# Mutating a nanobody against a Bacteroidota acyltransferase

A lone histidine supplies the only aromatic ring at this site on a Bacteroidota acyltransferase, a surface made mostly of loops. Everything said here about binding, structures and outcomes alike, comes from computation rather than measurement.

Target: MEACTKIITTLSWIRGTDKGHVHIGEDTWIGPFTVIDGEYDHITLGRGVNVSSGAQILTHDTVKRCITGREYAHIDHKPTTIGDHVFIGTNAVILKGCHIGDRSVVAAGAVVLEDTIVPSDSLVYGVPAKIKPLQKPHANPLQ

Starting nanobody: DVQLVESGGGLVQPGGSLRLSCAASESIFRGNEMAWYRQGPGEQRELVAVITISGRAGYADSVKGRFTISRDNAKNMVYLLMSNLRPEDTAVYYCNRSSSEPWGQGTQVTVSS

Co-folded model of the target and the binder:
Amino acid sequence: MEACTKIITTLSWIRGTDKGHVHIGEDTWIGPFTVIDGEYDHITLGRGVNVSSGAQILTHDTVKRCITGREYAHIDHKPTTIGDHVFIGTNAVILKGCHIGDRSVVAAGAVVLEDTIVPSDSLVYGVPAKIKPLQKPHANPLQ
Amino acid sequence: DVQLVESGGGLVQPGGSLRLSCAASESIFRGNEMAWYRQGPGEQRELVAVITISGRAGYADSVKGRFTISRDNAKNMVYLLMSNLRPEDTAVYYCNRSSSEPWGQGTQVTVSS
Repeated sequence: MEACTKIITTLSWIRGTDKGHVHIGEDTWIGPFTVIDGEYDHITLGRGVNVSSGAQILTHDTVKRCITGREYAHIDHKPTTIGDHVFIGTNAVILKGCHIGDRSVVAAGAVVLEDTIVPSDSLVYGVPAKIKPLQKPHANPLQ
Repeated sequence: DVQLVESGGGLVQPGGSLRLSCAASESIFRGNEMAWYRQGPGEQRELVAVITISGRAGYADSVKGRFTISRDNAKNMVYLLMSNLRPEDTAVYYCNRSSSEPWGQGTQVTVSS
């Protein structure tokens, strides 16, 4: 049996691989127009992750540098971790310091704020994102 | 085999404190984030706090600054220190590694004057 490997399209922008910051598990698919930004800190994606088109996973920002007129000179950074079998929806944004537990779904367009910790088997949705239990997929709540 | 046992609940006056404990089986605890959930009368179960293996914690907005989650990896224990309790914190509290089965029996917290 041929082992599946990670699949990354040519339209994905992945930063920090040269620094050893980016860790992507087997069977993970990273779609087009995505940003996986490990330039300033570590990003981990587990096994079997789907990163849908347009999603952005970040590890830094320059908010303080900007709003203080450069009086605060540092770039704030924190590692971001995505567990195994996580689905990240189209145009979702995951800010620095987040942890998304295994088998969770980040809904399309969700904005997951800095330092959010999501337990496994969760649905994460909205702006700013909220967290609730993920309903089992075979349950047919709407037919 | 008992997988999750919550304890430490009780009746407390508003402004009071409680410390909840959770004993988890090694298969549930090892290598996983752990969380506390609560379910009030007629409500859905909601996430209260979560803690990663390394000890990073996250909290629901309604409990930030009042609750502290911690873990003891050597003993497979998770704790929730609840301070400045309010009547709306009344619920059955559950611990788990995830938002799905298995669930323990939970521990009842009642905040009433």

Numbering is sequential along each chain. Each candidate adds mutations to the incumbent, the best nanobody so far.

## 1. What does E33W/R56F do to the starting design?

Predicted binding is reduced. In the starting nanobody, E33 in CDR1 hydrogen-bonds to target S120, and R56 in CDR2 forms a salt bridge with target D115. The aromatic replacements remove both charges, but the modelled pose is too uncertain to explain the result.

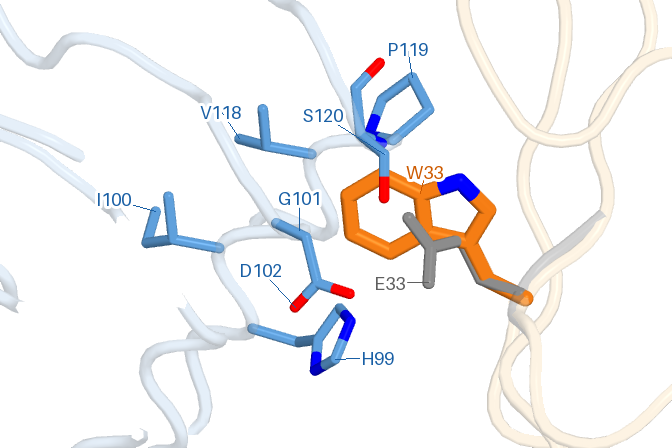
E33W overlaid on the incumbent's pose, with the old side chain gray, the new one orange, and target residues including H99, P119 and S120 blue. These views use one predicted model apiece and draw its polar contacts as dashes; the text follows the consensus of the predictions, so the two can differ.

## 2. How does R56H/S99D fare?

It ranks worse. Binder S99 in CDR3 hydrogen-bonds to target S120 and S122 and rests against D121. Aspartate might repel that acidic neighbor, though no reliable pose confirms this or excludes an effect of R56H.

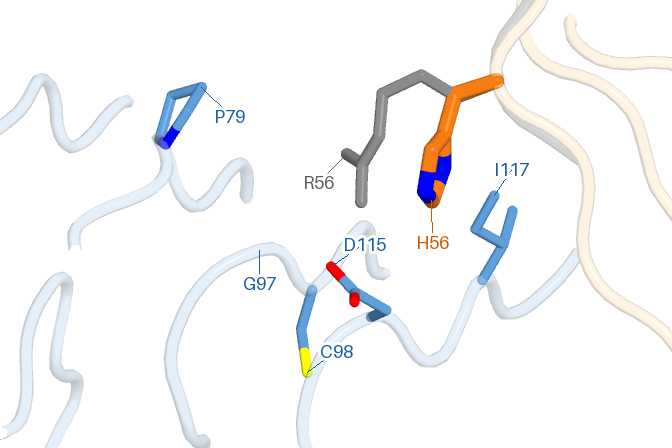
R56H overlaid on the incumbent's pose, with target P79, G97 and D115.

## 3. What follows from V50A/S100N?

Predicted binding is greatly improved, and this candidate becomes the incumbent. In CDR2, the smaller A50 still touches target I117 but leaves P119. In CDR3, serine only grazes target D121, whereas the longer N100 hydrogen-bonds to the backbone of target L134.

Binder R56 also trades its salt bridge for hydrogen bonds to target P79 and T81. Asparagine's reach plausibly helps, but neither mutation is tested alone.

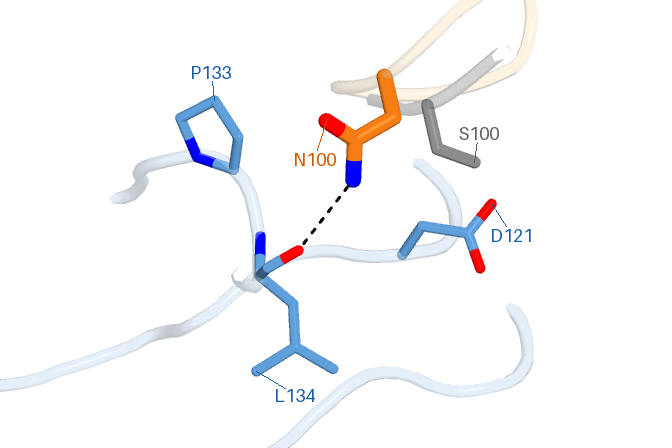
S100N with target D121, P133 and L134.

## 4. Where does R56H/S99T rank?

It scores far below the incumbent and cannot be placed with confidence. Histidine may be too short for arginine's hydrogen bonds to target P79, T81 and G97, while threonine adds a methyl group where serine meets target S122 and P133.

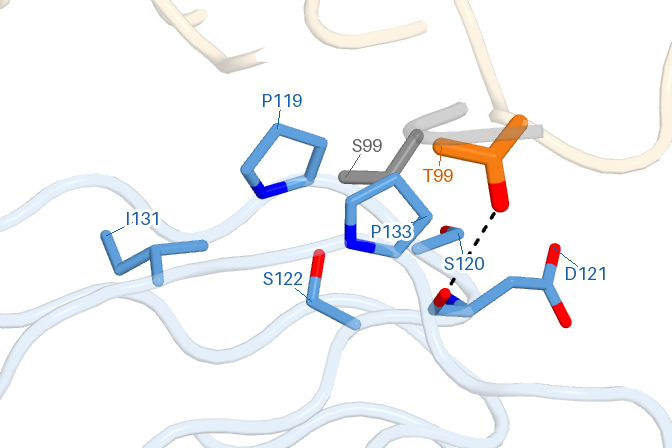
S99T with target S120, S122 and P133.

## 5. What is the effect of E33L/S98K?

Predicted affinity is much lower. Binder L33 lies against target I117 and P119 but cannot make glutamate's hydrogen bonds to H99 and S120. In CDR3, K98 touches target S120 without serine's bonds to S120 and D121. Either loss could matter.

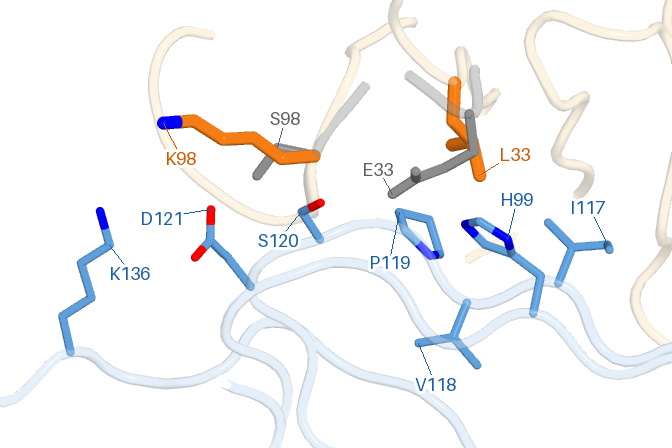
E33L/S98K with target H99, I117, P119, S120 and D121.

## 6. How does A57F/S98K compare?

This pair is predicted to be very damaging, and its pose is uncertain. Binder A57 in CDR2 only skims target D115 and I117, so it has little contact to lose. The ring may fit poorly, or lysine may again disrupt the hydrogen bonds of binder S98.

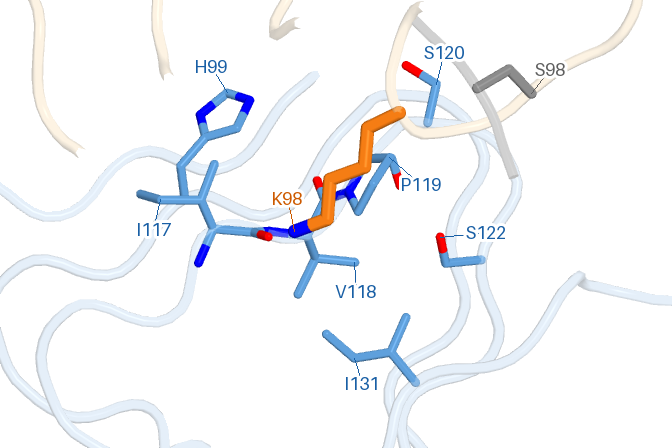
S98K overlaid on the incumbent's pose, with target P119, S120 and S122.

## 7. What happens with E33I/G58N?

Predicted affinity is higher, making this the new incumbent. Binder I33 gives up glutamate's hydrogen bonds and sits against target H99 and I117. In CDR2, where glycine makes scant contact, N58 presses against target D115 and I117 and hydrogen-bonds to the D115 backbone.

Nonpolar packing and the added amide may together outweigh the losses, which include binder R56's bonds to target P79 and T81.

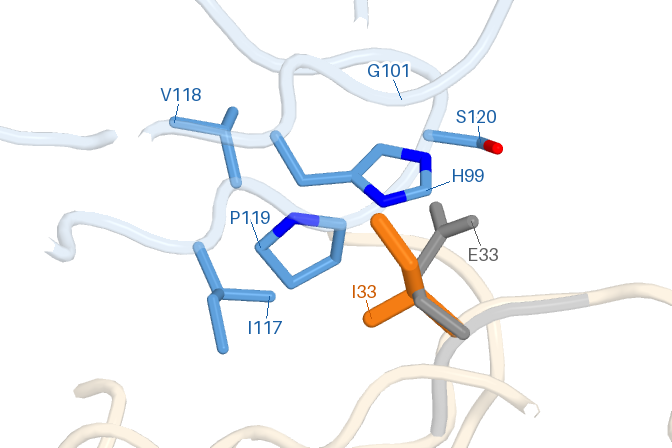
E33I with target H99, I117 and P119.

## 8. What does I33M/R56K change?

The candidate ranks far worse, with no dependable pose. Methionine stays nonpolar and lysine stays positive, so shape may matter, either for isoleucine's packing or for arginine's contacts, now with target G97 and D115.

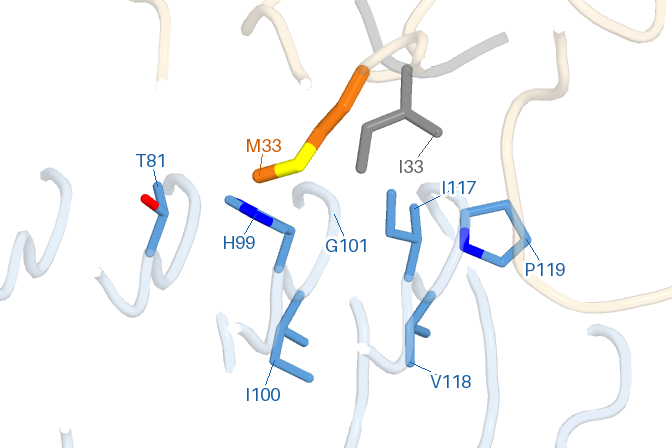
I33M with target H99, I117 and P119.

## 9. How does G31R/S99T perform?

Predicted binding is sharply reduced. Position 31 in CDR1 has no steady target contact before or after. Binder T99 still touches target P133 but loses serine's hydrogen bonds to S120 and S122, and binder S98 loses its bond to target S120. The extra methyl group may unsettle CDR3 here, though an indirect effect of G31R remains possible.

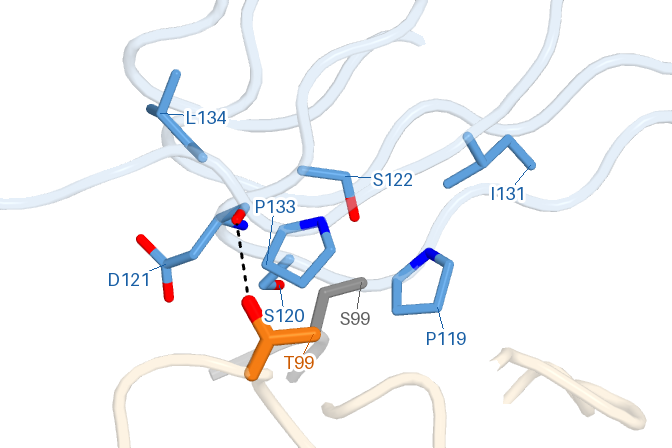
S99T with target S120, S122 and P133.

## 10. What comes of I33Y/N100K?

It scores well below the incumbent. Tyrosine may be too bulky beside target H99 and I117, and lysine may not reproduce asparagine's bond to target L134. Without a trustworthy pose, these remain guesses.

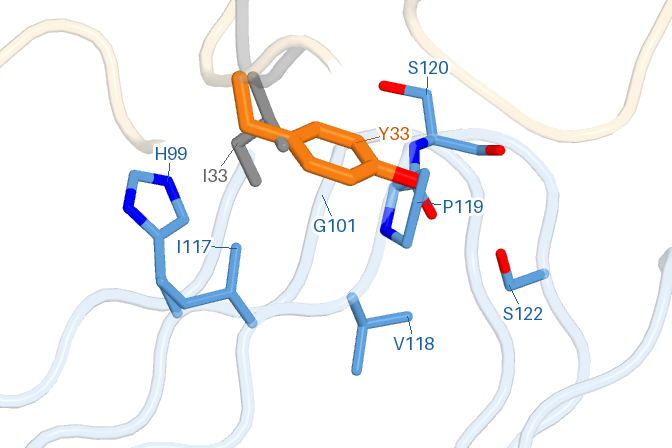
I33Y overlaid on the incumbent's pose, with target H99, I117 and P119.

## 11. Where does N58Y/S98A land?

Predicted affinity is far lower, and the binder's placement is unresolved. The mutations remove the amide facing target D115 and the hydroxyl near target S120 and D121, so lost hydrogen bonding is a plausible cause.

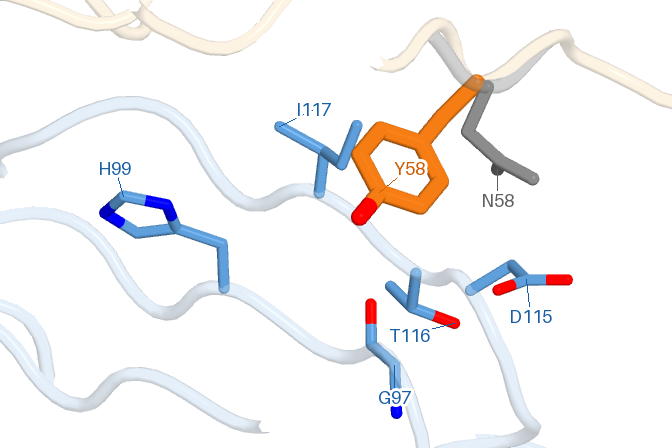
N58Y overlaid on the incumbent's pose, with target D115, T116 and I117.

## 12. What about A57G/S99R?

This candidate ranks much worse. Glycine could loosen CDR2, and arginine could crowd the space beside target S122 and P133, but the model is too uncertain to show either.

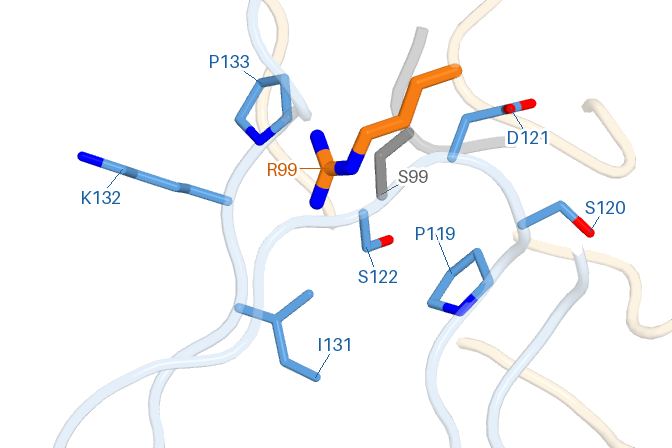
S99R with target S120, S122 and P133.

## 13. How does I33Q/N58Q turn out?

Predicted binding is greatly reduced, and no clear pose emerges. Binder position 33 turns polar where it meets target H99 and I117, while the longer side chain at 58 may misplace the amide that binds the target's D115 backbone.

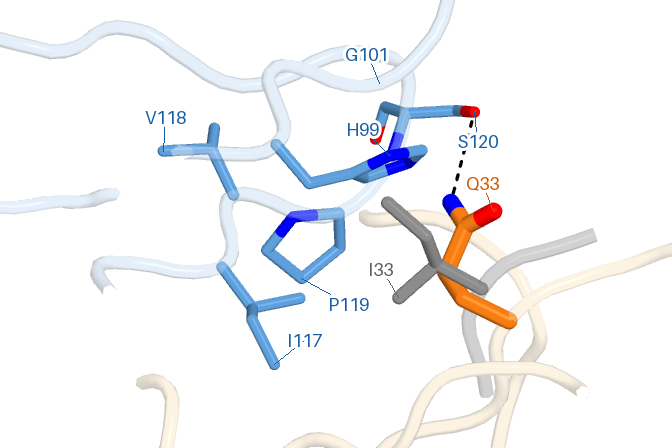
I33Q with target H99, I117 and P119.

## 14. And what of I33Q/N58D?

It too scores far below the incumbent, without a reliable pose. Aspartate matches asparagine's size but adds a negative charge near target D115 and lacks a side-chain hydrogen-bond donor. The shared I33Q could also account for both this result and the previous one.

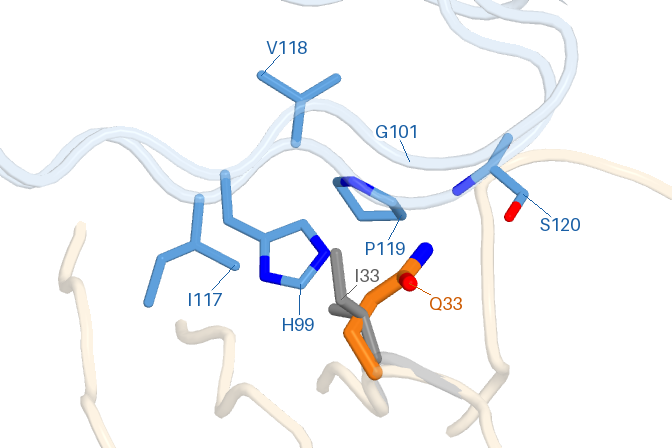
I33Q overlaid on the incumbent's pose, with target H99, I117 and P119.

## 15. What does R56Y/R97K do?

The pair is predicted to be advantageous and is carried forward. Binder Y56 exchanges arginine's hydrogen bond to target G97 and salt bridge with D115 for packing against P79 and H99, whose rings suit an aromatic partner.

In CDR3, K97 keeps arginine's backbone bond to target S120 and remains near the like-charged target R103. The contacts point toward tyrosine as the cause, but no candidate isolates it.

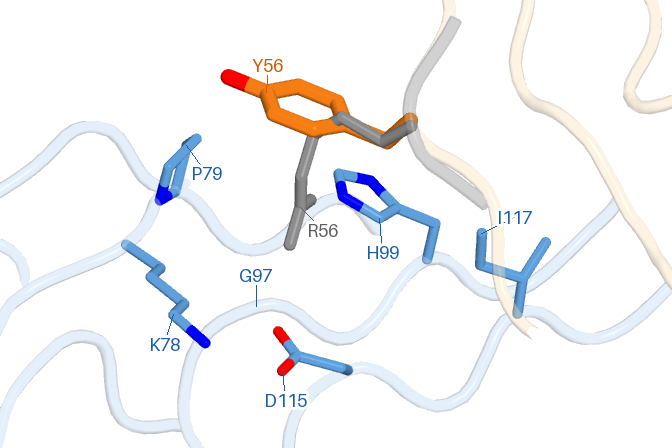
R56Y with target P79, G97, H99 and D115.

## 16. How does G31R/S99T fare on this incumbent?

It ranks worse. Binder R31 again finds no steady partner, but T99 now keeps the bonds to target S120 and S122 and adds a bond to the D121 backbone, which binder N100 loses. These contacts do not clearly explain the decline.

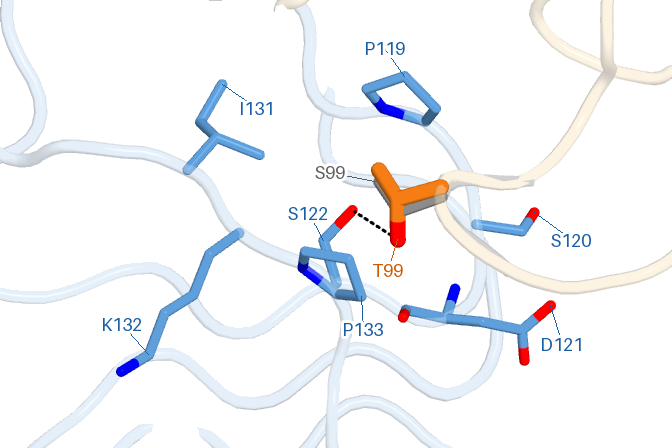
S99T with target S120, D121, S122 and P133.

## Which design ranks best overall?

Candidate 15 does. It carries E33I/V50A/R56Y/G58N/R97K/S100N, scores far above the start, and has a confidently predicted interface.

Final nanobody: DVQLVESGGGLVQPGGSLRLSCAASESIFRGNIMAWYRQGPGEQRELVAAITISGYANYADSVKGRFTISRDNAKNMVYLLMSNLRPEDTAVYYCNKSSNEPWGQGTQVTVSS

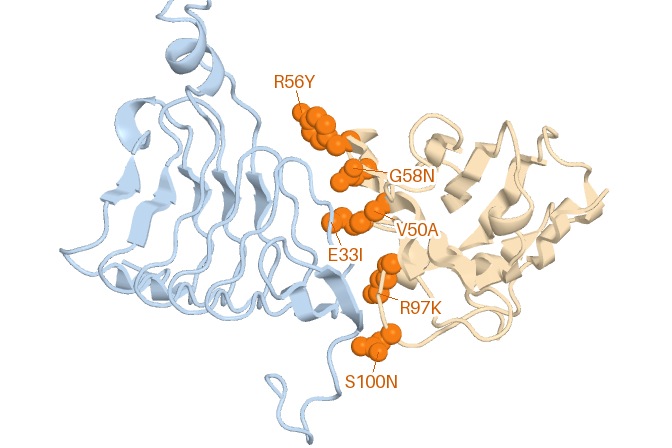
The final complex, with the target pale blue, the binder pale orange, and side chains that differ from the start as orange spheres.

## What does this target want from a binder?

The predictions favor packing around target H99 and I117, supplied by binder I33, A50 and T52. Aromatic Y56 extends that patch to target P79, and framework L47 covers target P119. A short amide at binder position 58 suits the target's D115 backbone.

In CDR3, they favor compact polar side chains: S98 and S99 for hydrogen bonds along target S120 to S122, and N100 for the backbone of target D121 and L134. Binder K97 contributes a backbone bond, and E101 forms a salt bridge with target K136.

The predictions argue against replacing either serine, even with threonine at 99, and against exchanging I33 or N58 for the alternatives tried. Histidine, phenylalanine and lysine at 56 appear only in lower-ranked candidates. Because all mutations come in pairs, these preferences are firmer for the combinations than for any single residue.